# Tuning a nanobody against the copper chaperone PCu(A)C

Target, PCu(A)C from Pseudomonadota: MRRLMAALLCIGFVSAPAAADEVKAGTITIADAWARATPPAAQVGGAYLILKNAGSPDKLVSASTPVAERTEFHRMSLEDGVMKMRHLPAIEVPAHGTIELKPGGTHLMLVGLKQPLKEGERFPLTLRFERSGTVELQVAVRKMGASGHGSH

Starting nanobody, numbered sequentially like the target: QVQLQESGGGLVQAGGSLRLSCAASEHISYLFVMGWFRQAPGKEREFVAAIVWFDEVGYYADSVKGRFTISRDNAKRTQYLQMSSLKPEDTAVYYCAALRDSGPFSKPENYDYWGQGTQVTVSS

Predicted structure:
Amino acid sequence: MRRLMAALLCIGFVSAPAAADEVKAGTITIADAWARATPPAAQVGGAYLILKNAGSPDKLVSASTPVAERTEFHRMSLEDGVMKMRHLPAIEVPAHGTIELKPGGTHLMLVGLKQPLKEGERFPLTLRFERSGTVELQVAVRKMGASGHGSH
Amino acid sequence: QVQLQESGGGLVQAGGSLRLSCAASEHISYLFVMGWFRQAPGKEREFVAAIVWFDEVGYYADSVKGRFTISRDNAKRTQYLQMSSLKPEDTAVYYCAALRDSGPFSKPENYDYWGQGTQVTVSS
């Protein structure tokens, strides 16, 4: 009878899955990497993250993931009264700066998704920086939101 | 090929509301943007609103900002334009459109697919 009480105390503290972890590449810290779940049959997805640079200027020059055929960098812009989604060859990361990739701003576009991105799953993402080198991280897939919040 | 079909147009009094729907007839692949345009008699087709597929952020022409809301059904291939506080100046044929690539999305000439249009008439 007294042995059952000890087992219950050991089980009650396994609640938190790993939150989106910070990952380092040289002087760059990558935080809060996430993607939105995709509807059935979608072949394009978006991923977002935060880059913090504690050192000299750097560039994110490529990204790749096994879940898509390719990854592109894009920014939403208003140029001469024309709204456009602009392809970026690289993402500049200034010395001692922070760059936030977010809905409605700069983002990673996952083109040619091999399967839908499903809420609660994770997928690997490889980033290559011009100076800080290559790093692999896990991207958390979050729910499809009706509003598409980009500020939070 | 994607076919787009608008519905929900009609006659409404000024200050009223309408909800337009745009249904895609086929599997949408590599879709980047869904847009709404309108054309009043004697005018050029003009941008109304767009939604970026993967980030679900809406973009609006200044003339409709705060009155119109674009959204999509996460479970269906359907896009919506909720129009509120309608004015006689909003009278037009409304067209749904889809864009498969990056680039300008507030320009009608850059869209790959178009619906047939639905009439919205706002009476004084």

All structures and binding outcomes here are computational predictions, and none has been measured.

## Trial 1

Is the nanobody with F54I, G103R and K107Y a stronger or weaker binder than the starting design? Much weaker, by prediction. Originally, F54 in CDR2 lies against target V44, G45, G46, M85, H107 and M109. In CDR3, G103 hydrogen-bonds backbone to backbone with target M85, and K107 touches target V82. The variant finds no reliable pose, so no single mutation can be blamed.

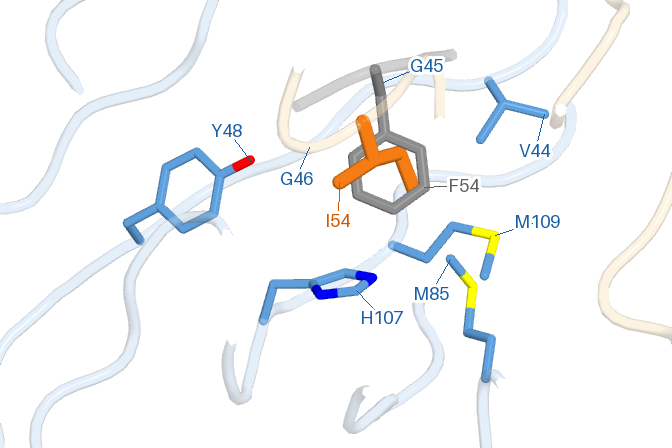
F54I near target V44, M85, H107 and M109, with the old side chain gray, the new one orange and target residues blue. Each close-up shows one of several predicted models, with close polar atoms joined by dashes; the text goes by what most predictions agree on, which may be fewer bonds.

## Trial 2

Would F54P, D55N and V57K hurt binding? Yes, they are predicted to hurt badly. Binder D55 and V57 normally rest on the target's P103–G104 loop, while the backbones of F54 and D55 bond to target R36. The variant's placement is uncertain, but proline removes the aromatic ring and may distort CDR2.

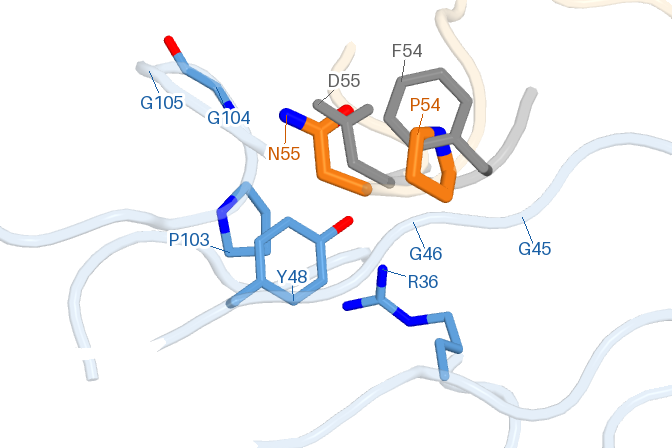
F54P and D55N near target R36, P103 and G104, with the variant laid onto the earlier pose.

## Trial 3

Do E56G and G103R sacrifice binding strength? Yes, much of it, in the model. Binder E56 had leaned on target R36, and no dependable pose remains. G103R has now appeared in two large losses, always in company; arginine may crowd the backbone pairing with target M85.

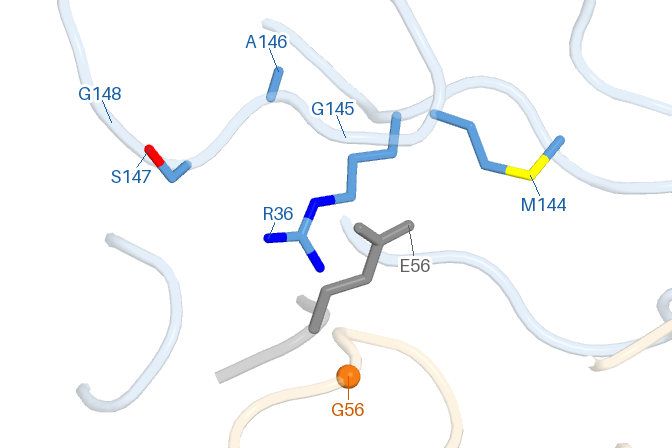
E56G beside target R36, M144 and G145.

## Trial 4

Which way does S29G shift affinity? Upward, by prediction. This CDR1 serine sat against target Q43, which glycine only grazes, and binder F54 loses its backbone bond to target R36. These losses do not explain the gain, though glycine may let the loop settle more comfortably. This variant becomes the current lead.

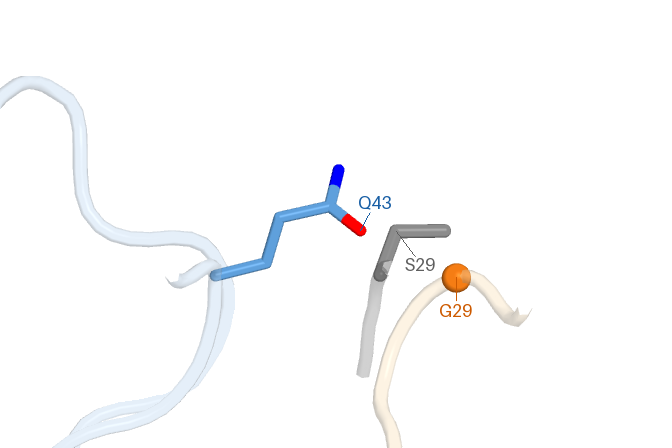
S29G next to target Q43.

## Trial 5

Do F54W, S102N and F105Y make a stronger or weaker binder than the current lead? A far weaker one is predicted, with no clear pose. In CDR3, S102 had touched target M85, while F105 nestled against target M76, M83 and K84. A bulkier ring at 54 or added polarity near these methionines could be responsible.

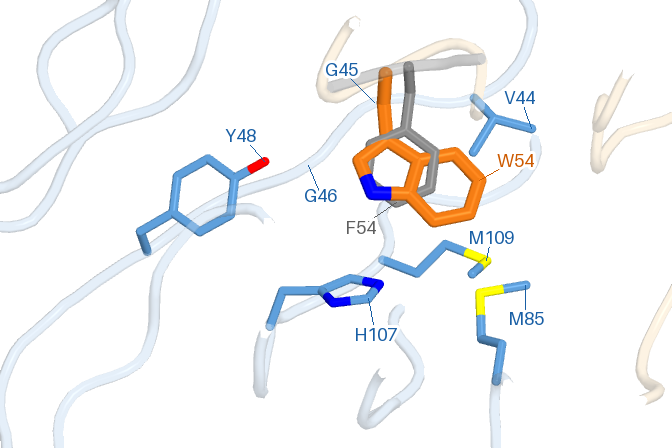
F54W among target V44, Y48, M85, H107 and M109.

## Trial 6

Would P104G and S106N loosen the nanobody's hold? Yes, the model expects a large loss. Binder P104 rested on target V82 and K84, which glycine scarcely reaches. N106 keeps a hydrogen bond to the backbone of target M83 and adds one to G81, but binder Y59, R72 and S102 lose contacts. With gains and losses mixed, the cause is unclear.

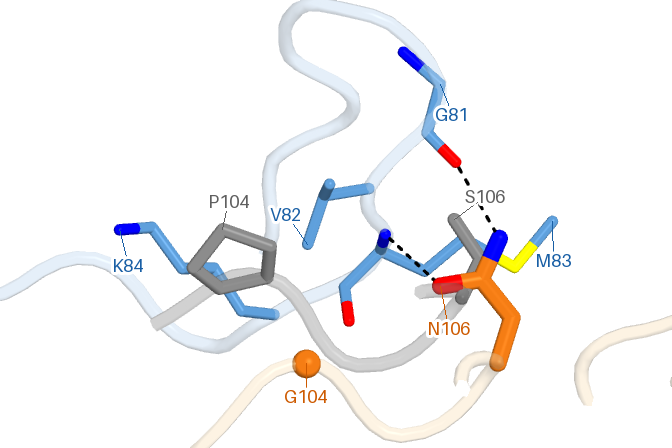
S106N and P104G along target G81 to K84.

## Trial 7

Do V33A, W53L and S106N cost binding strength? No, predicted strength improves. Neither A33 in CDR1 nor L53 in CDR2 steadily touches the target, and their predecessors offered little, so any effect is probably indirect. N106 again bonds to the backbones of target G81 and M83 and adds contact with V82. Binder F32 moves from target M109 to M85, and F54 regains its bond to R36. All three mutations enter the current lead, sharing the credit.

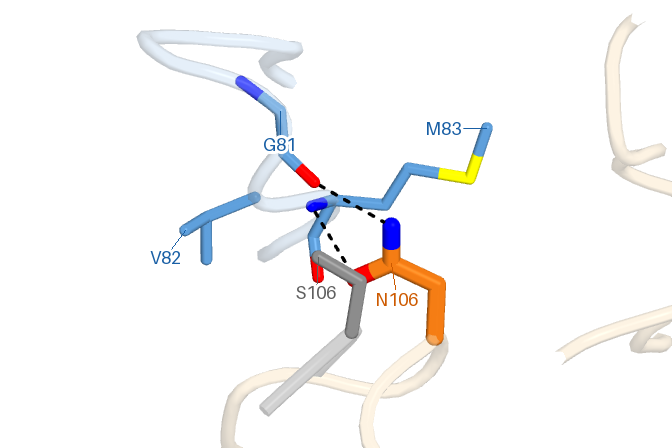
S106N beside target G81, V82 and M83.

## Trial 8

Where do F54I and N106S send affinity? Sharply downward, in the prediction. Binder I54 still touches target V44 and G46 and picks up G45 and M109, but loses M85 and H107. Serine at 106 gives up target G81 and V82. A branched side chain may be a poor substitute for a flat ring, although either mutation could contribute.

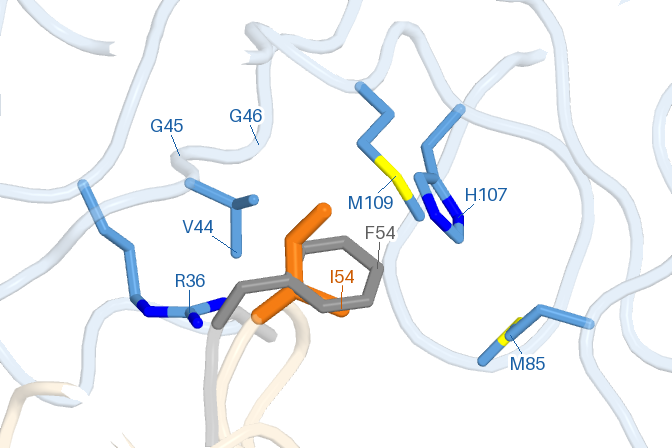
F54I among target R36, V44, M85, H107 and M109.

## Trial 9

Is the variant with E56G and P104G a stronger or weaker binder? Stronger, the model suggests. Binder E56 gives up a salt bridge with target R36 and a hydrogen bond to G145, and binder position 104 largely lets go of target V82. Meanwhile, binder G29 gains a backbone bond with target P40, so added flexibility may help the nanobody reseat. Both mutations join the current lead. Each appeared earlier in a large loss, which shows how much context matters.

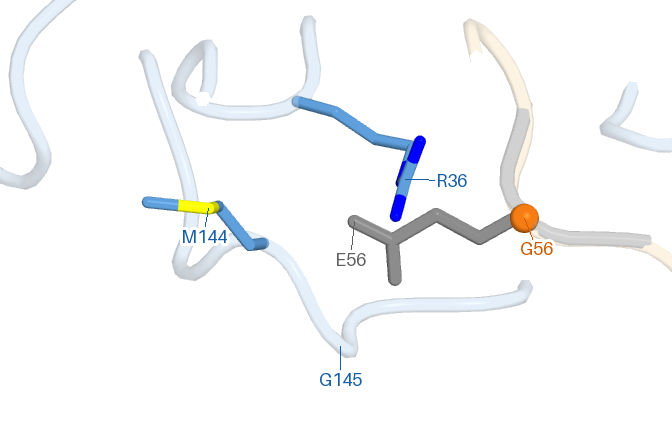
E56G near target R36, M144 and G145.

## Trial 10

Would G29A hurt binding? Yes, it is predicted to. The backbone bond to target P40 disappears, as does binder Y30's bond to target A41, despite new contacts nearby. Glycine has now outperformed both serine and alanine, suggesting that this part of CDR1 fits best without a side chain.

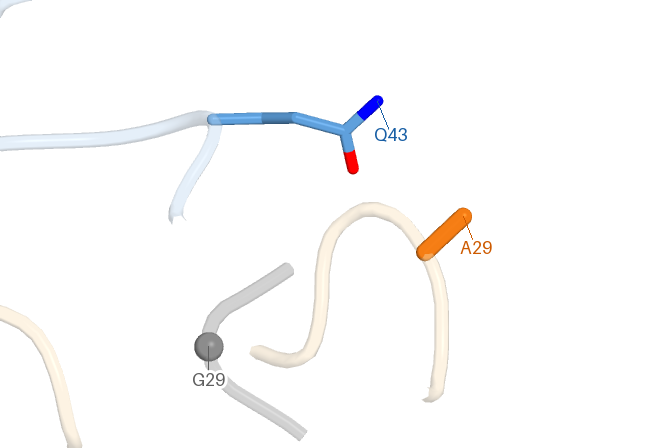
G29A near target Q43, with the old binder laid onto the new pose.

## Trial 11

Does V52F sacrifice binding strength? Yes, the computed loss is large. This CDR2 valine only brushes target M76, yet phenylalanine leaves the nanobody without a credible pose. Light contact need not mean spare room: the ring probably crowds the interface or its own loop.

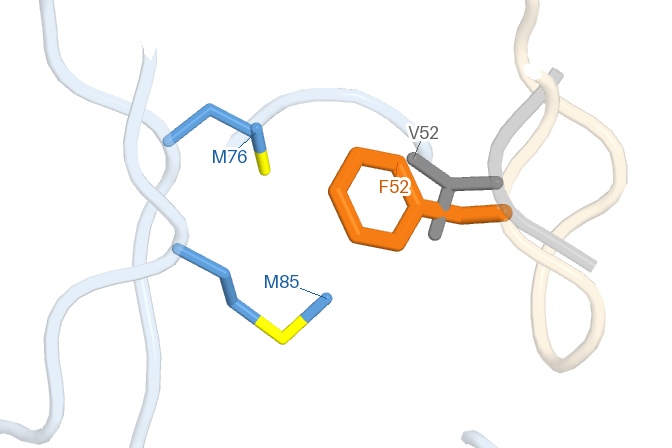
V52F near target M76 and M85.

## Trial 12

In which direction does F54Y move affinity? Neither; predicted affinity is about unchanged. Tyrosine keeps contact with target V44, M85 and H107 and adds a hydrogen bond to H107. However, CDR1 loses its backbone bonds to target P40 and A41, perhaps cancelling the benefit. The current lead keeps F54.

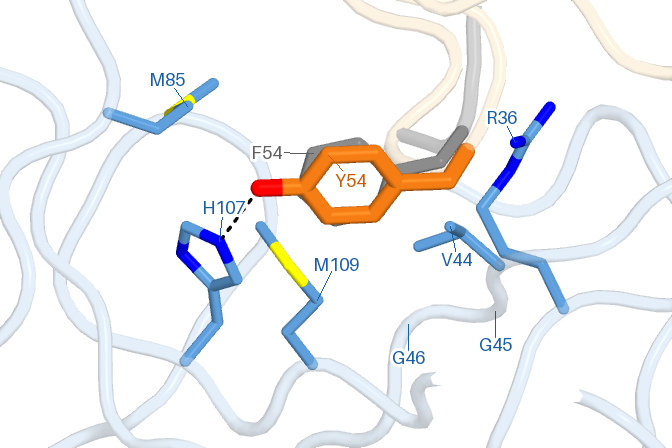
F54Y among target R36, V44, M85, H107 and M109.

## Trial 13

Do F105V and N106M give a stronger or weaker binder? Far weaker, by prediction, with no trustworthy pose. Valine likely covers less of target M76, M83 and K84 than the ring did, and methionine lacks asparagine's amide for bonding to the target backbone at G81 and M83.

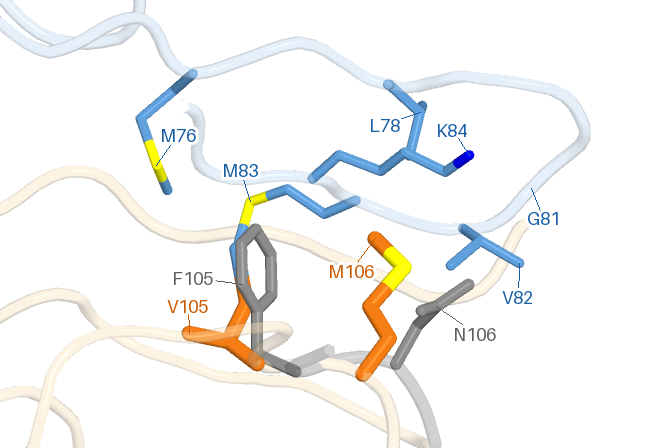
N106M and F105V near target M76 and G81 to K84.

## Trial 14

Would F32P, V57P and F105N harm binding? Yes, severely in the model, which cannot settle on a pose. Binder F32 had touched target M85, and V57 the target's P103–G104 loop. Prolines may bend both CDRs, while polar N105 is probably a poor match for target M76 and M83.

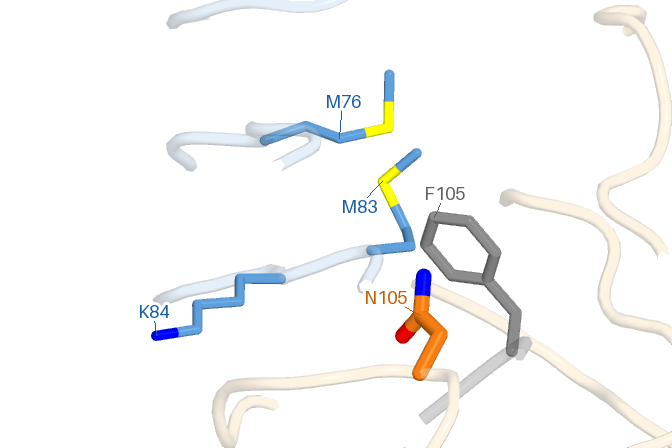
F105N near target M76, M83 and K84.

## Trial 15

Do Y30G and N106P give up binding strength? Yes, a great deal is predicted to go, and the pose shifts. Binder G30 loses target A41 and only grazes Q43. P106, with no hydrogen-bond donor, leaves target G81 to M83 and touches M85 instead. Anchors in both CDR1 and CDR3 are lost together.

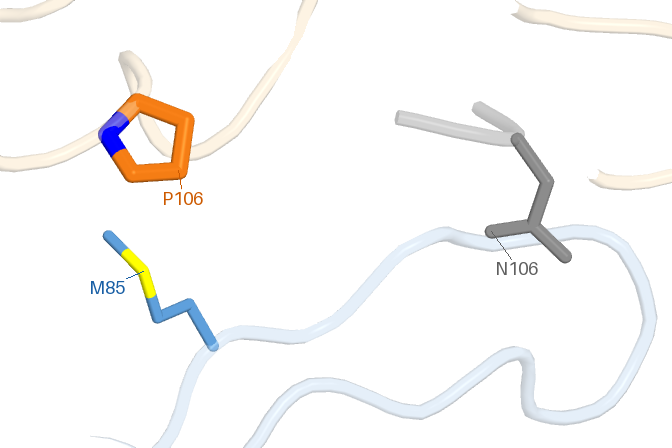
N106P near target M85, with the old binder laid onto the new pose.

## What this target wants

The best design comes from trial 9 and carries S29G, V33A, W53L, E56G, P104G and S106N. Its modelled interface is confident, and it is predicted to bind far better than the start.

Final sequence: QVQLQESGGGLVQAGGSLRLSCAASEHIGYLFAMGWFRQAPGKEREFVAAIVLFDGVGYYADSVKGRFTISRDNAKRTQYLQMSSLKPEDTAVYYCAALRDSGGFNKPENYDYWGQGTQVTVSS

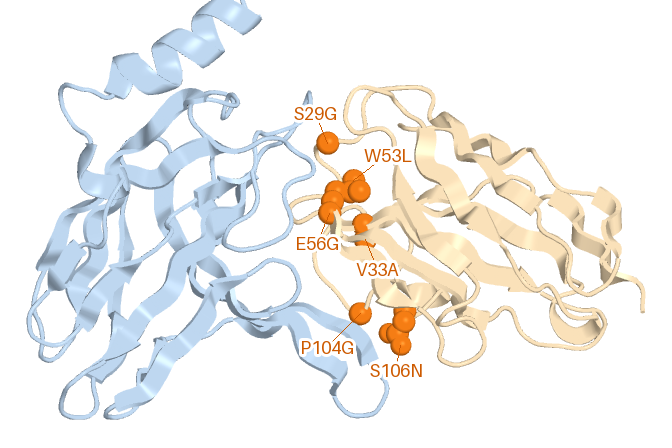
The final complex, with the target pale blue, the binder pale orange and changed side chains as orange spheres.

The predictions favor aromatic rings against the target's methionine-rich surface: phenylalanine or tyrosine at binder position 54, facing target V44, M85 and H107, and phenylalanine at 105, facing M76 and M83. Backbone hydrogen bonds appear to hold the edges, with binder G29 and Y30 meeting target P40 and A41, CDR2 meeting R36, and N106 meeting G81 and M83.

They also favor glycine at binder position 29, a small side chain at 52 and, in the final context, asparagine at 106 and glycines at 56 and 104. The salt bridge to target R36 appears dispensable. They disfavor replacing F105, arginine at binder position 103 and new prolines in the contacting loops, though these were only tried alongside other mutations.